# Mutational analysis of a minibinder against a Cytophagales response regulator

The target was a response regulator from Cytophagales.

Target sequence: MLDKPFKVFLVDDDPFCRQLMEQAIRGLDFQDVHSFDNGAACLDALIDEPDIIFLDQMMGSVSGTDALKAIKRFNPDIYVVLVSGQQQVQVAVDSLKYGAFDYVVKDEQLLDRITAVLTKIGQVQELLASRQKTKSKFLSLFSL

Starting minibinder sequence: NKELKELLKEVKEEIEKAKRRIEKALENDDDDDEEFDRYMKRFIILLNQYDTVRRMLRKEEEEQ

The two are predicted to dock like this:
Amino acid sequence: MLDKPFKVFLVDDDPFCRQLMEQAIRGLDFQDVHSFDNGAACLDALIDEPDIIFLDQMMGSVSGTDALKAIKRFNPDIYVVLVSGQQQVQVAVDSLKYGAFDYVVKDEQLLDRITAVLTKIGQVQELLASRQKTKSKFLSLFSL
Amino acid sequence: NKELKELLKEVKEEIEKAKRRIEKALENDDDDDEEFDRYMKRFIILLNQYDTVRRMLRKEEEEQ
Repeated sequence: MLDKPFKVFLVDDDPFCRQLMEQAIRGLDFQDVHSFDNGAACLDALIDEPDIIFLDQMMGSVSGTDALKAIKRFNPDIYVVLVSGQQQVQVAVDSLKYGAFDYVVKDEQLLDRITAVLTKIGQVQELLASRQKTKSKFLSLFSL
Repeated sequence: NKELKELLKEVKEEIEKAKRRIEKALENDDDDDEEFDRYMKRFIILLNQYDTVRRMLRKEEEEQ
């Protein structure tokens, strides 16, 4: 099989939110999911080369933003989605500047947003797996 | 919000930079496949960030 399964890391110290998000991710046919309850454990596991990390902003010893910087320094190709308990404009701005793919709030739309993000990343990765198709798509976006 | 508007401008500028880098990579017959892949990924990330910032700006306008 030319496609490899996406490896998803999920970092959140709230066991309820962690279980809810994991169920949603697995329901979308992502079966290689690893959960962590703190940022340091996640950083120690980066050698396992995750493709996507859902990263809680509020964690004890390492904040989500600090972990984001470390993740992007380790491998800028990892898609990081920052997840926050409430909408904080400055945190969102900073996370996007540090290279986060998206910033989502833990509200009633959380599962829909996770679904949208994973669907979009999956489509992107499928496109990037064929360089000829990627070049054609890029050229069509900018043709007159 | 001033910070969101500034970020939108910065993301837009980075999109144009990534586009130019991709265009250069496509002009080389001997193209650098790693550079093309890297800037395509960056381009896609920037497009999603642009959408996210625009949505946040619309939400702020609704809250007045």

All structures and effects on binding were predicted by computation rather than measured.

Trial 1. For L7D, the takeaway was that predicted binding deteriorated. In the binder's first helix, L7 had rested against target V93, L96 and K97. Aspartate still touched V93 and formed a hydrogen bond to target Q90 and a salt bridge to K97, but it lost L96 and lay near target D94. Charge repulsion and reduced hydrophobic contact probably outweighed the polar gains. The starting design remained the template, the best design so far and the basis for the next trial.

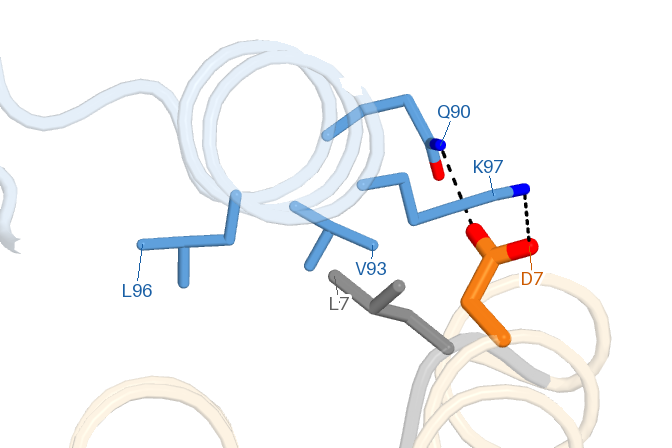
L7D is shown with target Q90, V93, L96 and K97, with the old side chain gray, the new one orange and target residues blue. Throughout, dashed lines are the polar contacts of just the one model drawn; the text counts only contacts that most of the models share.

Trial 2. K19A rendered the binder neither more nor less potent in the prediction. Shortening this first-helix side chain preserved contact with target F138 but gave up F142, while binder F43 reached target L141. The long lysine seemed dispensable, and the template was unchanged.

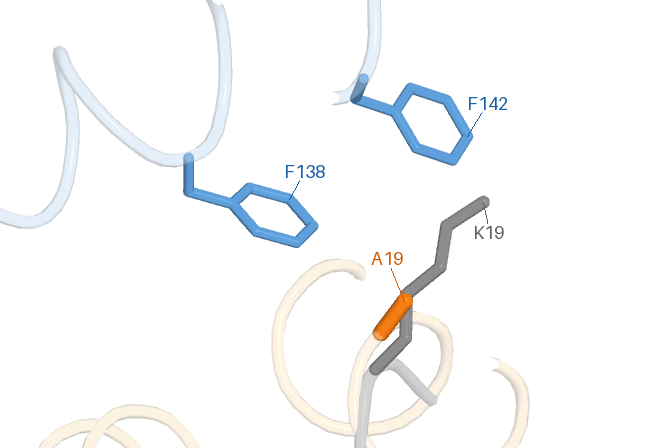
K19A is shown beside target F138 and F142.

Trial 3. Carrying F43W, the modelled complex appeared more stable than the template. F43, in the binder's second helix, had lain against target F138 and F142, yet tryptophan made no steady target contact in this model. Elsewhere, binder D33 gained a salt bridge to target K135, and binder I45 met target Y79. The contacts at position 43 did not explain the improvement. The mutation was carried forward.

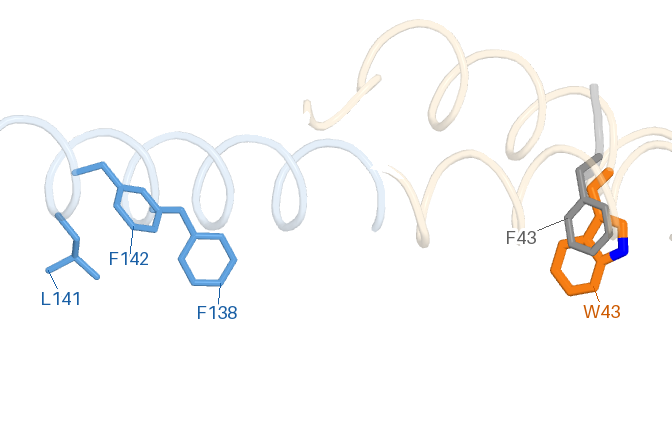
F43W is shown with target F138, L141 and F142.

Trial 4. Together, E3I, N48H and M56L were expected to improve binding. Near the binder's N-terminus, isoleucine settled against target V89 and V93, where glutamate had only grazed the surface. In the second helix, H48 stayed against target F101 but hydrogen-bonded to D102, whereas asparagine had bonded to K120 and the F101 backbone. Binder L56 exchanged target A92 for Y103 and added a hydrogen bond from its backbone to Q87. Better hydrophobic matching may have helped, although no mutation could be credited alone. All three entered the template.

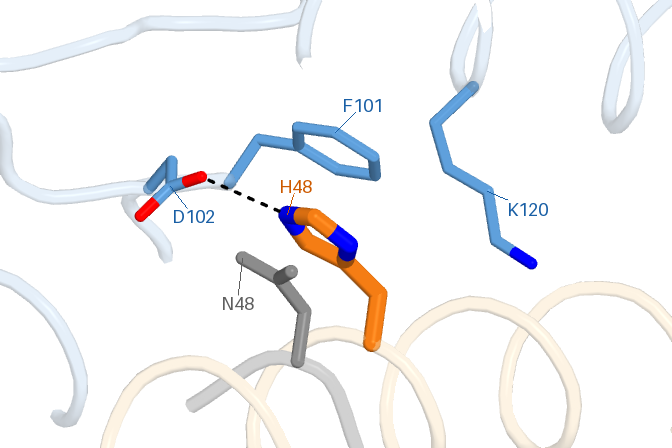
N48H is shown with target F101, D102 and K120.

Trial 5. The L7F/M40A variant, modelled in complex with the target, was seemingly a stronger binder. Binder F7 covered the same target residues as leucine, V93, L96 and K97, with a larger nonpolar surface. In the second helix, M40 had touched target T134 and F138, whereas alanine scarcely reached T134. A hydrophobic preference at position 7 would fit both this result and L7D, but the two mutations were not separated. Both were kept.

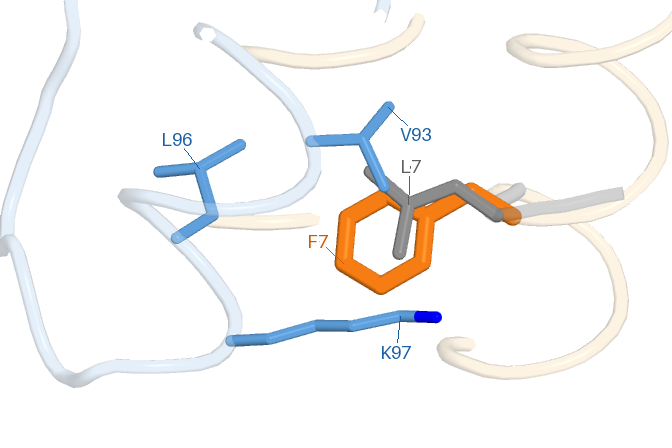
L7F is shown beside target V93, L96 and K97.

Trial 6. The I22V/W43L variant showed poorer predicted binding. Binder V22, in the first helix, preserved contact with target F138. In the current template's model, W43 lay against target F138 and L141; leucine touched F138 and L144 instead. Binder K19 and E23 also lost contact with target F138. A large ring at position 43 may have supported this hydrophobic cluster better than leucine could. The template was retained.

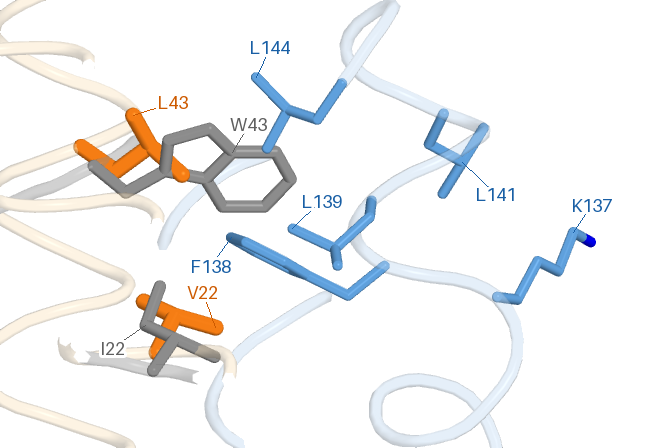
W43L and I22V are shown with target K137, F138, L139, L141 and L144.

Trial 7. For L26I, I44L and K59E, the takeaway was that predicted binding held steady. Late in the first helix, I26 kept target K135 but traded F138 for L139. In the second, L44 added target F138 to its neighbours V124, L127 and L128, while E59 lost the lysine's salt bridge to target D107. These effects may have been small or may have cancelled. None of the mutations was adopted.

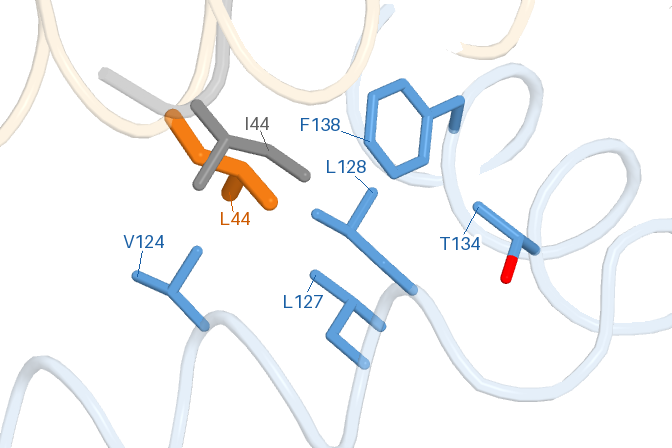
I44L is shown with target V124, L127, L128, T134 and F138.

Trial 8. V11L with T52V rendered the binder more potent in the prediction. In the second helix, V52 stayed against target L96 and D102 but lacked threonine's hydrogen bond to D102, while binder Q49 gained one to the backbone of target A100. A methyl group may have suited the surface beside L96 better than a hydroxyl. Position 11 made no lasting target contact before or after, although leucine could have stabilised the first helix. The pair joined the template.

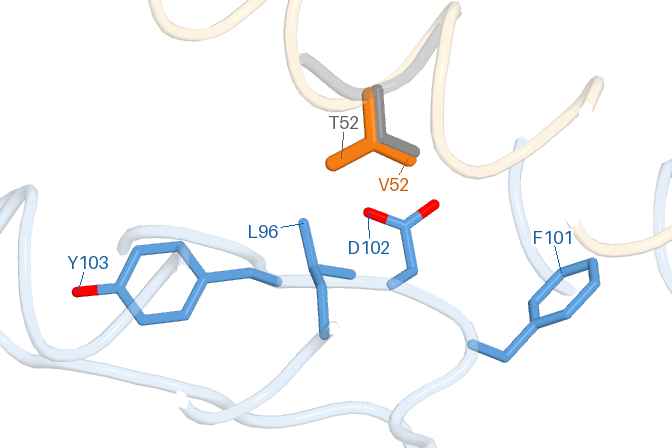
T52V is shown with target L96, F101, D102 and Y103.

Trial 9. Carrying L4V, F36W and I45V, the modelled complex appeared less stable than the template. Early in the second helix, F36 had nestled among target R131, T134 and K135, whereas tryptophan contacted K137 instead, suggesting that the larger ring fitted the original site poorly. Binder V4 largely withdrew from target V89, while V45 still met target F101. The loss could not be assigned to one mutation, and all were discarded.

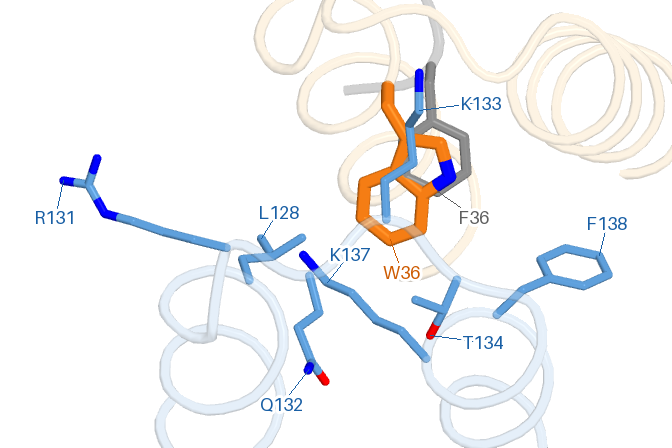
F36W is shown with nearby target residues, including R131, T134, K137 and F138.

Trial 10. Together, I3V, V53F and L56W were expected to weaken binding greatly. Binder V3 kept target V89 and added Q90. Late in the second helix, F53 reached target A92, V93 and L96, where valine had only brushed L96. Binder W56 added target V89 and A92 but lost the backbone hydrogen bond to Q87. The broader contact did not explain the decline, though two bulky rings about a turn apart may have crowded the interface. The template stood.

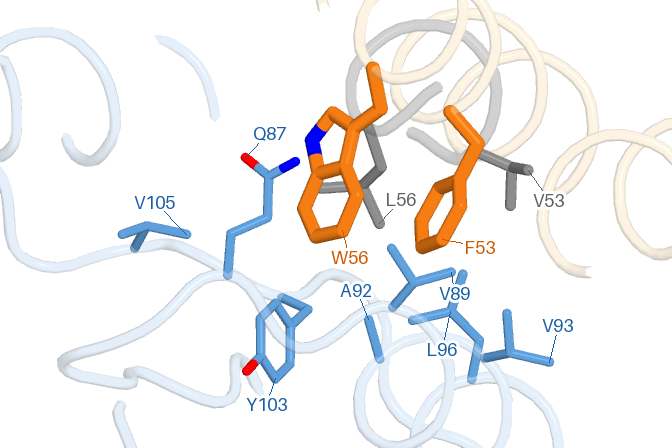
L56W and V53F are shown with target residues including Q87, V89, A92, V93, L96 and Y103.

Trial 11. The L4Y/V52N variant, modelled with the target, was seemingly a much weaker binder. Binder Y4 kept target V89, added V93 and hydrogen-bonded to Q87. Binder N52 gave up target L96 for hydrogen bonds to D102 and the F101 backbone. Nearby, binder H48 lost its bond to D102, and I45 lost contact with F101. Asparagine may have disrupted its neighbours' interactions, although tyrosine could also have contributed. Neither mutation was kept.

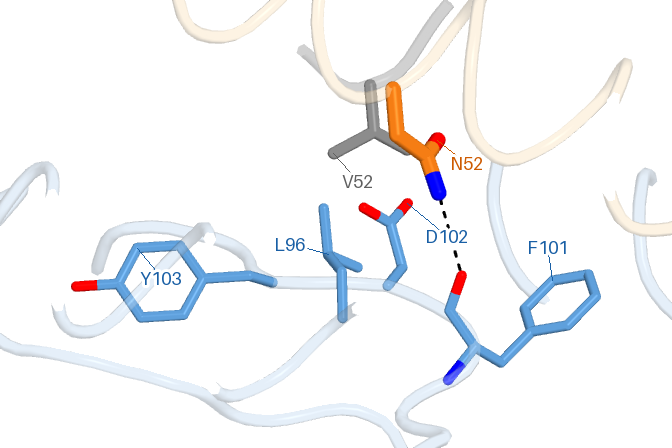
V52N is shown with target L96, F101, D102 and Y103.

Trial 12. The I22V/I44L variant showed unchanged predicted binding and was not adopted. Binder V22 still touched target F138, and L44 still lay against target V124, L127 and L128, so similar aliphatic side chains seemed interchangeable here. This tolerance of I22V pointed to W43L as the likelier cause of the loss in trial 6.

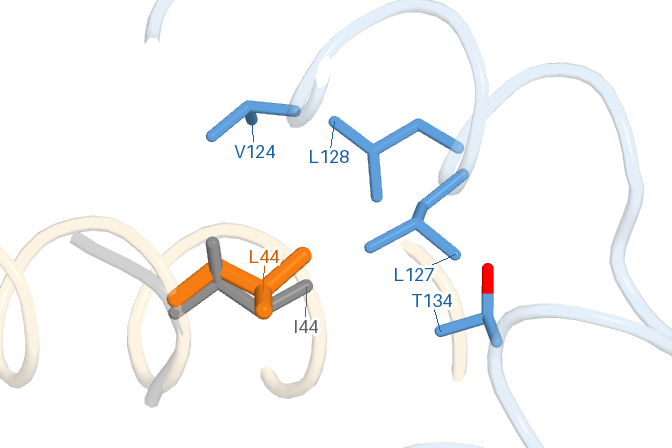
I44L is shown beside target V124, L127, L128 and T134.

Trial 13. For L26I alone, the takeaway was that computed binding held steady. Isoleucine kept the binder's contact with target F138 but lost K135, which suggested that the latter contributed little at this position. The template kept leucine.

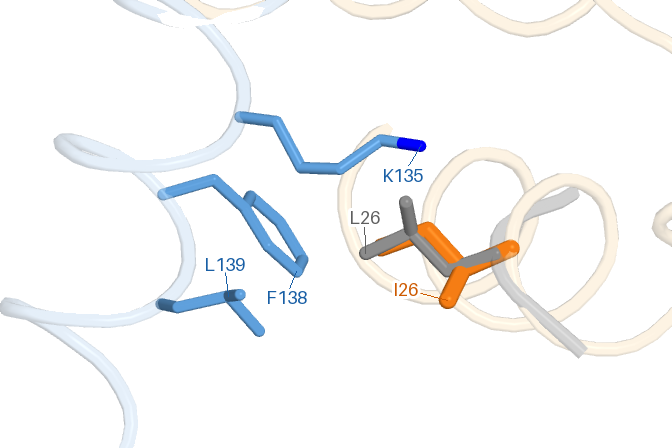
L26I is shown with target K135, F138 and L139.

Trial 14. K19A, now on the updated template, left the binder's predicted potency unaltered. This time alanine touched both target F138 and F142, as lysine did. As in trial 2, the charged tip of the side chain seemed to offer little to these aromatic rings. The mutation was not retained.

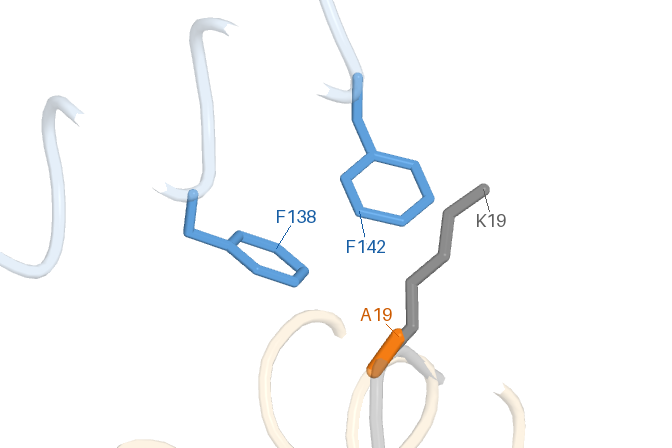
K19A is shown next to target F138 and F142.

Trial 15. Carrying E60V, the modelled complex appeared as stable as the template. Near the binder's C-terminus, E60 had hydrogen-bonded to target Q87 and touched V89, whereas valine only skimmed both. The bond was perhaps worth little because water competes for such polar groups. The template was unchanged.

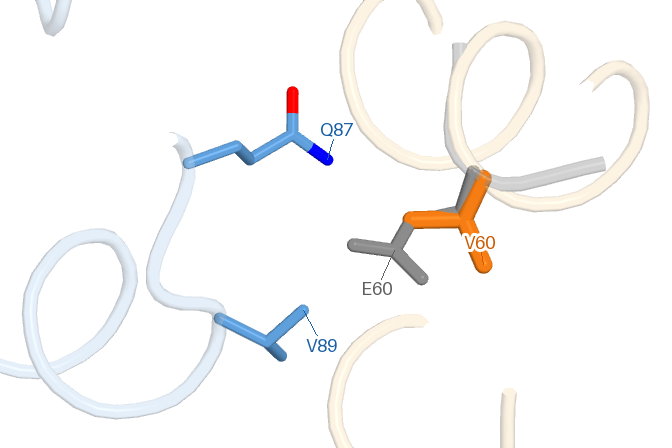
E60V is shown with target Q87 and V89.

Trial 16. Together, D29G, K59E and E60V were expected to leave binding as it was. Binder position 29, in the loop between the helices, had no persistent target contact in either form, and V60 again lost the bond to target Q87. Binder E59 exchanged a salt bridge with target D107 for one with R113 and hydrogen-bonded to Q87. Having both charges within reach may have eased the reversal, although trial 7 had tolerated it without a new bridge. The variant was set aside.

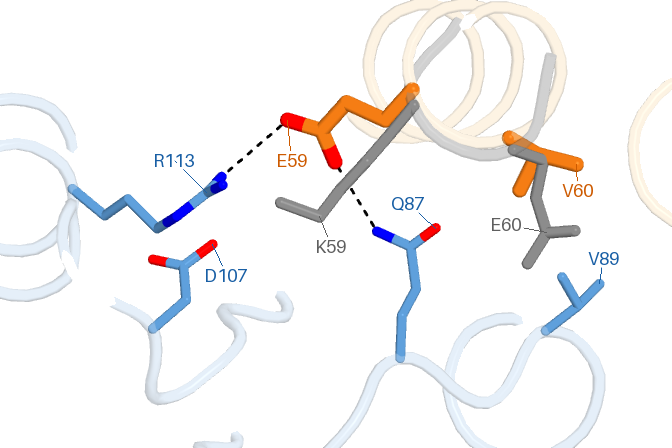
K59E and E60V are shown with target Q87, V89, D107 and R113.

Trial 17. The K19A/E62A variant, modelled with the target, was seemingly no different as a binder. Binder A19 again preserved contact with target F138 and F142. Position 62, at the end of the second helix, engaged the target steadily as neither glutamate nor alanine, consistent with the neutral result. The template was retained.

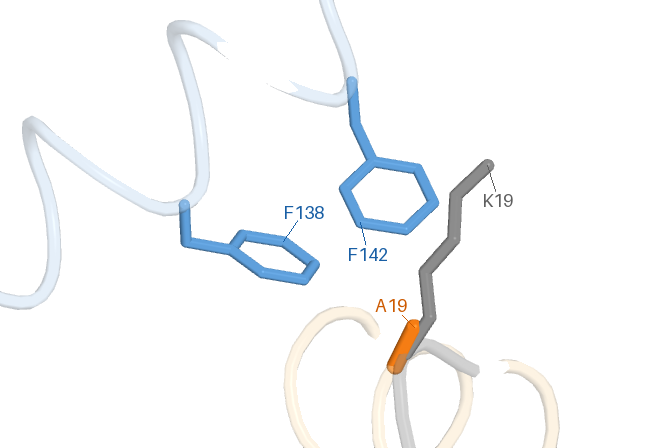
K19A is shown alongside target F138 and F142.

Trial 18. The K41F/L57I variant showed essentially unchanged predicted binding. In the binder's second helix, F41 lost the salt bridge to target D77, kept L128 and gained Y79, so aromatic contact may have compensated for the ion pair. Binder position 57 had no steady target partner before or after. Neither mutation was carried forward.

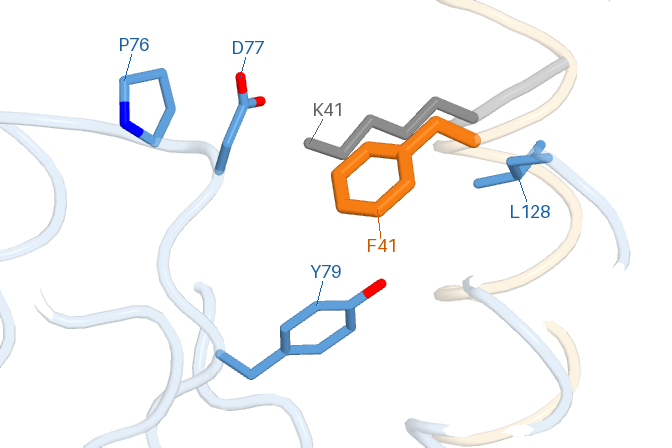
K41F is shown with target P76, D77, Y79 and L128.

The best design overall was the template established in trial 8, carrying E3I, L7F, V11L, M40A, F43W, N48H, T52V and M56L. It was predicted to bind far better than the starting design, and its interface was modelled with confidence.

Final sequence: NKILKEFLKELKEEIEKAKRRIEKALENDDDDDEEFDRYAKRWIILLHQYDVVRRLLRKEEEEQ

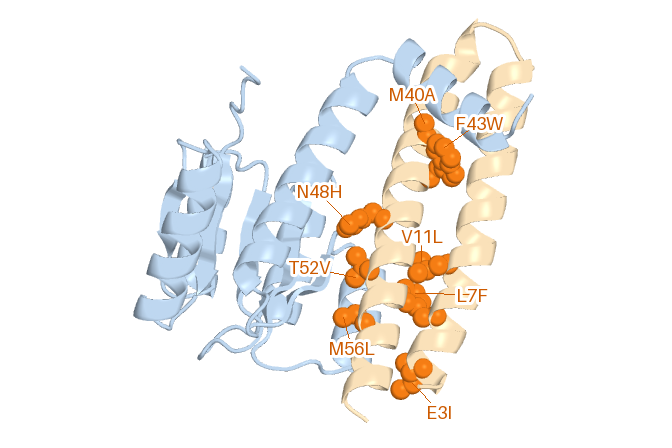
The final complex is shown with the target pale blue, the binder pale orange and side chains that differ from the start as orange spheres.

The predictions favored hydrophobic side chains of suitable size at both ends of the interface. At one end, binder I3 and L4 covered target V89, F7 lay across target V93, L96 and K97, V52 met target L96, and L56 met target Q87 and Y103. At the other, binder F36 sat among target R131, T134 and K135, while W43 contacted target F138, L141 and F142 in the final model. Only F43W was isolated as a predicted gain; the other retained mutations came in groups. Binder positions 22, 26 and 44 accepted similar aliphatic residues.

The favored design also kept polar partners for the target's charges and backbone. Binder H48 and R55 engaged target D102, and Q49 hydrogen-bonded to the backbone of target L96 and A100. Binder E10 paired with target K97, and binder D33 and D37 with target R131, although none of these interactions was tested alone. Binder positions 19, 29, 41, 57, 59, 60 and 62 tolerated the substitutions tried.

The predictions disfavored aspartate at binder position 7, near target D94, and probably leucine in place of W43. Combinations containing F36W, V53F with L56W, or L4Y with V52N also lowered predicted binding, the last two sharply. Overall, the models favored a close nonpolar fit that preserved the surrounding interactions, and extra bulk or new hydrogen bonds were no guarantee of a gain.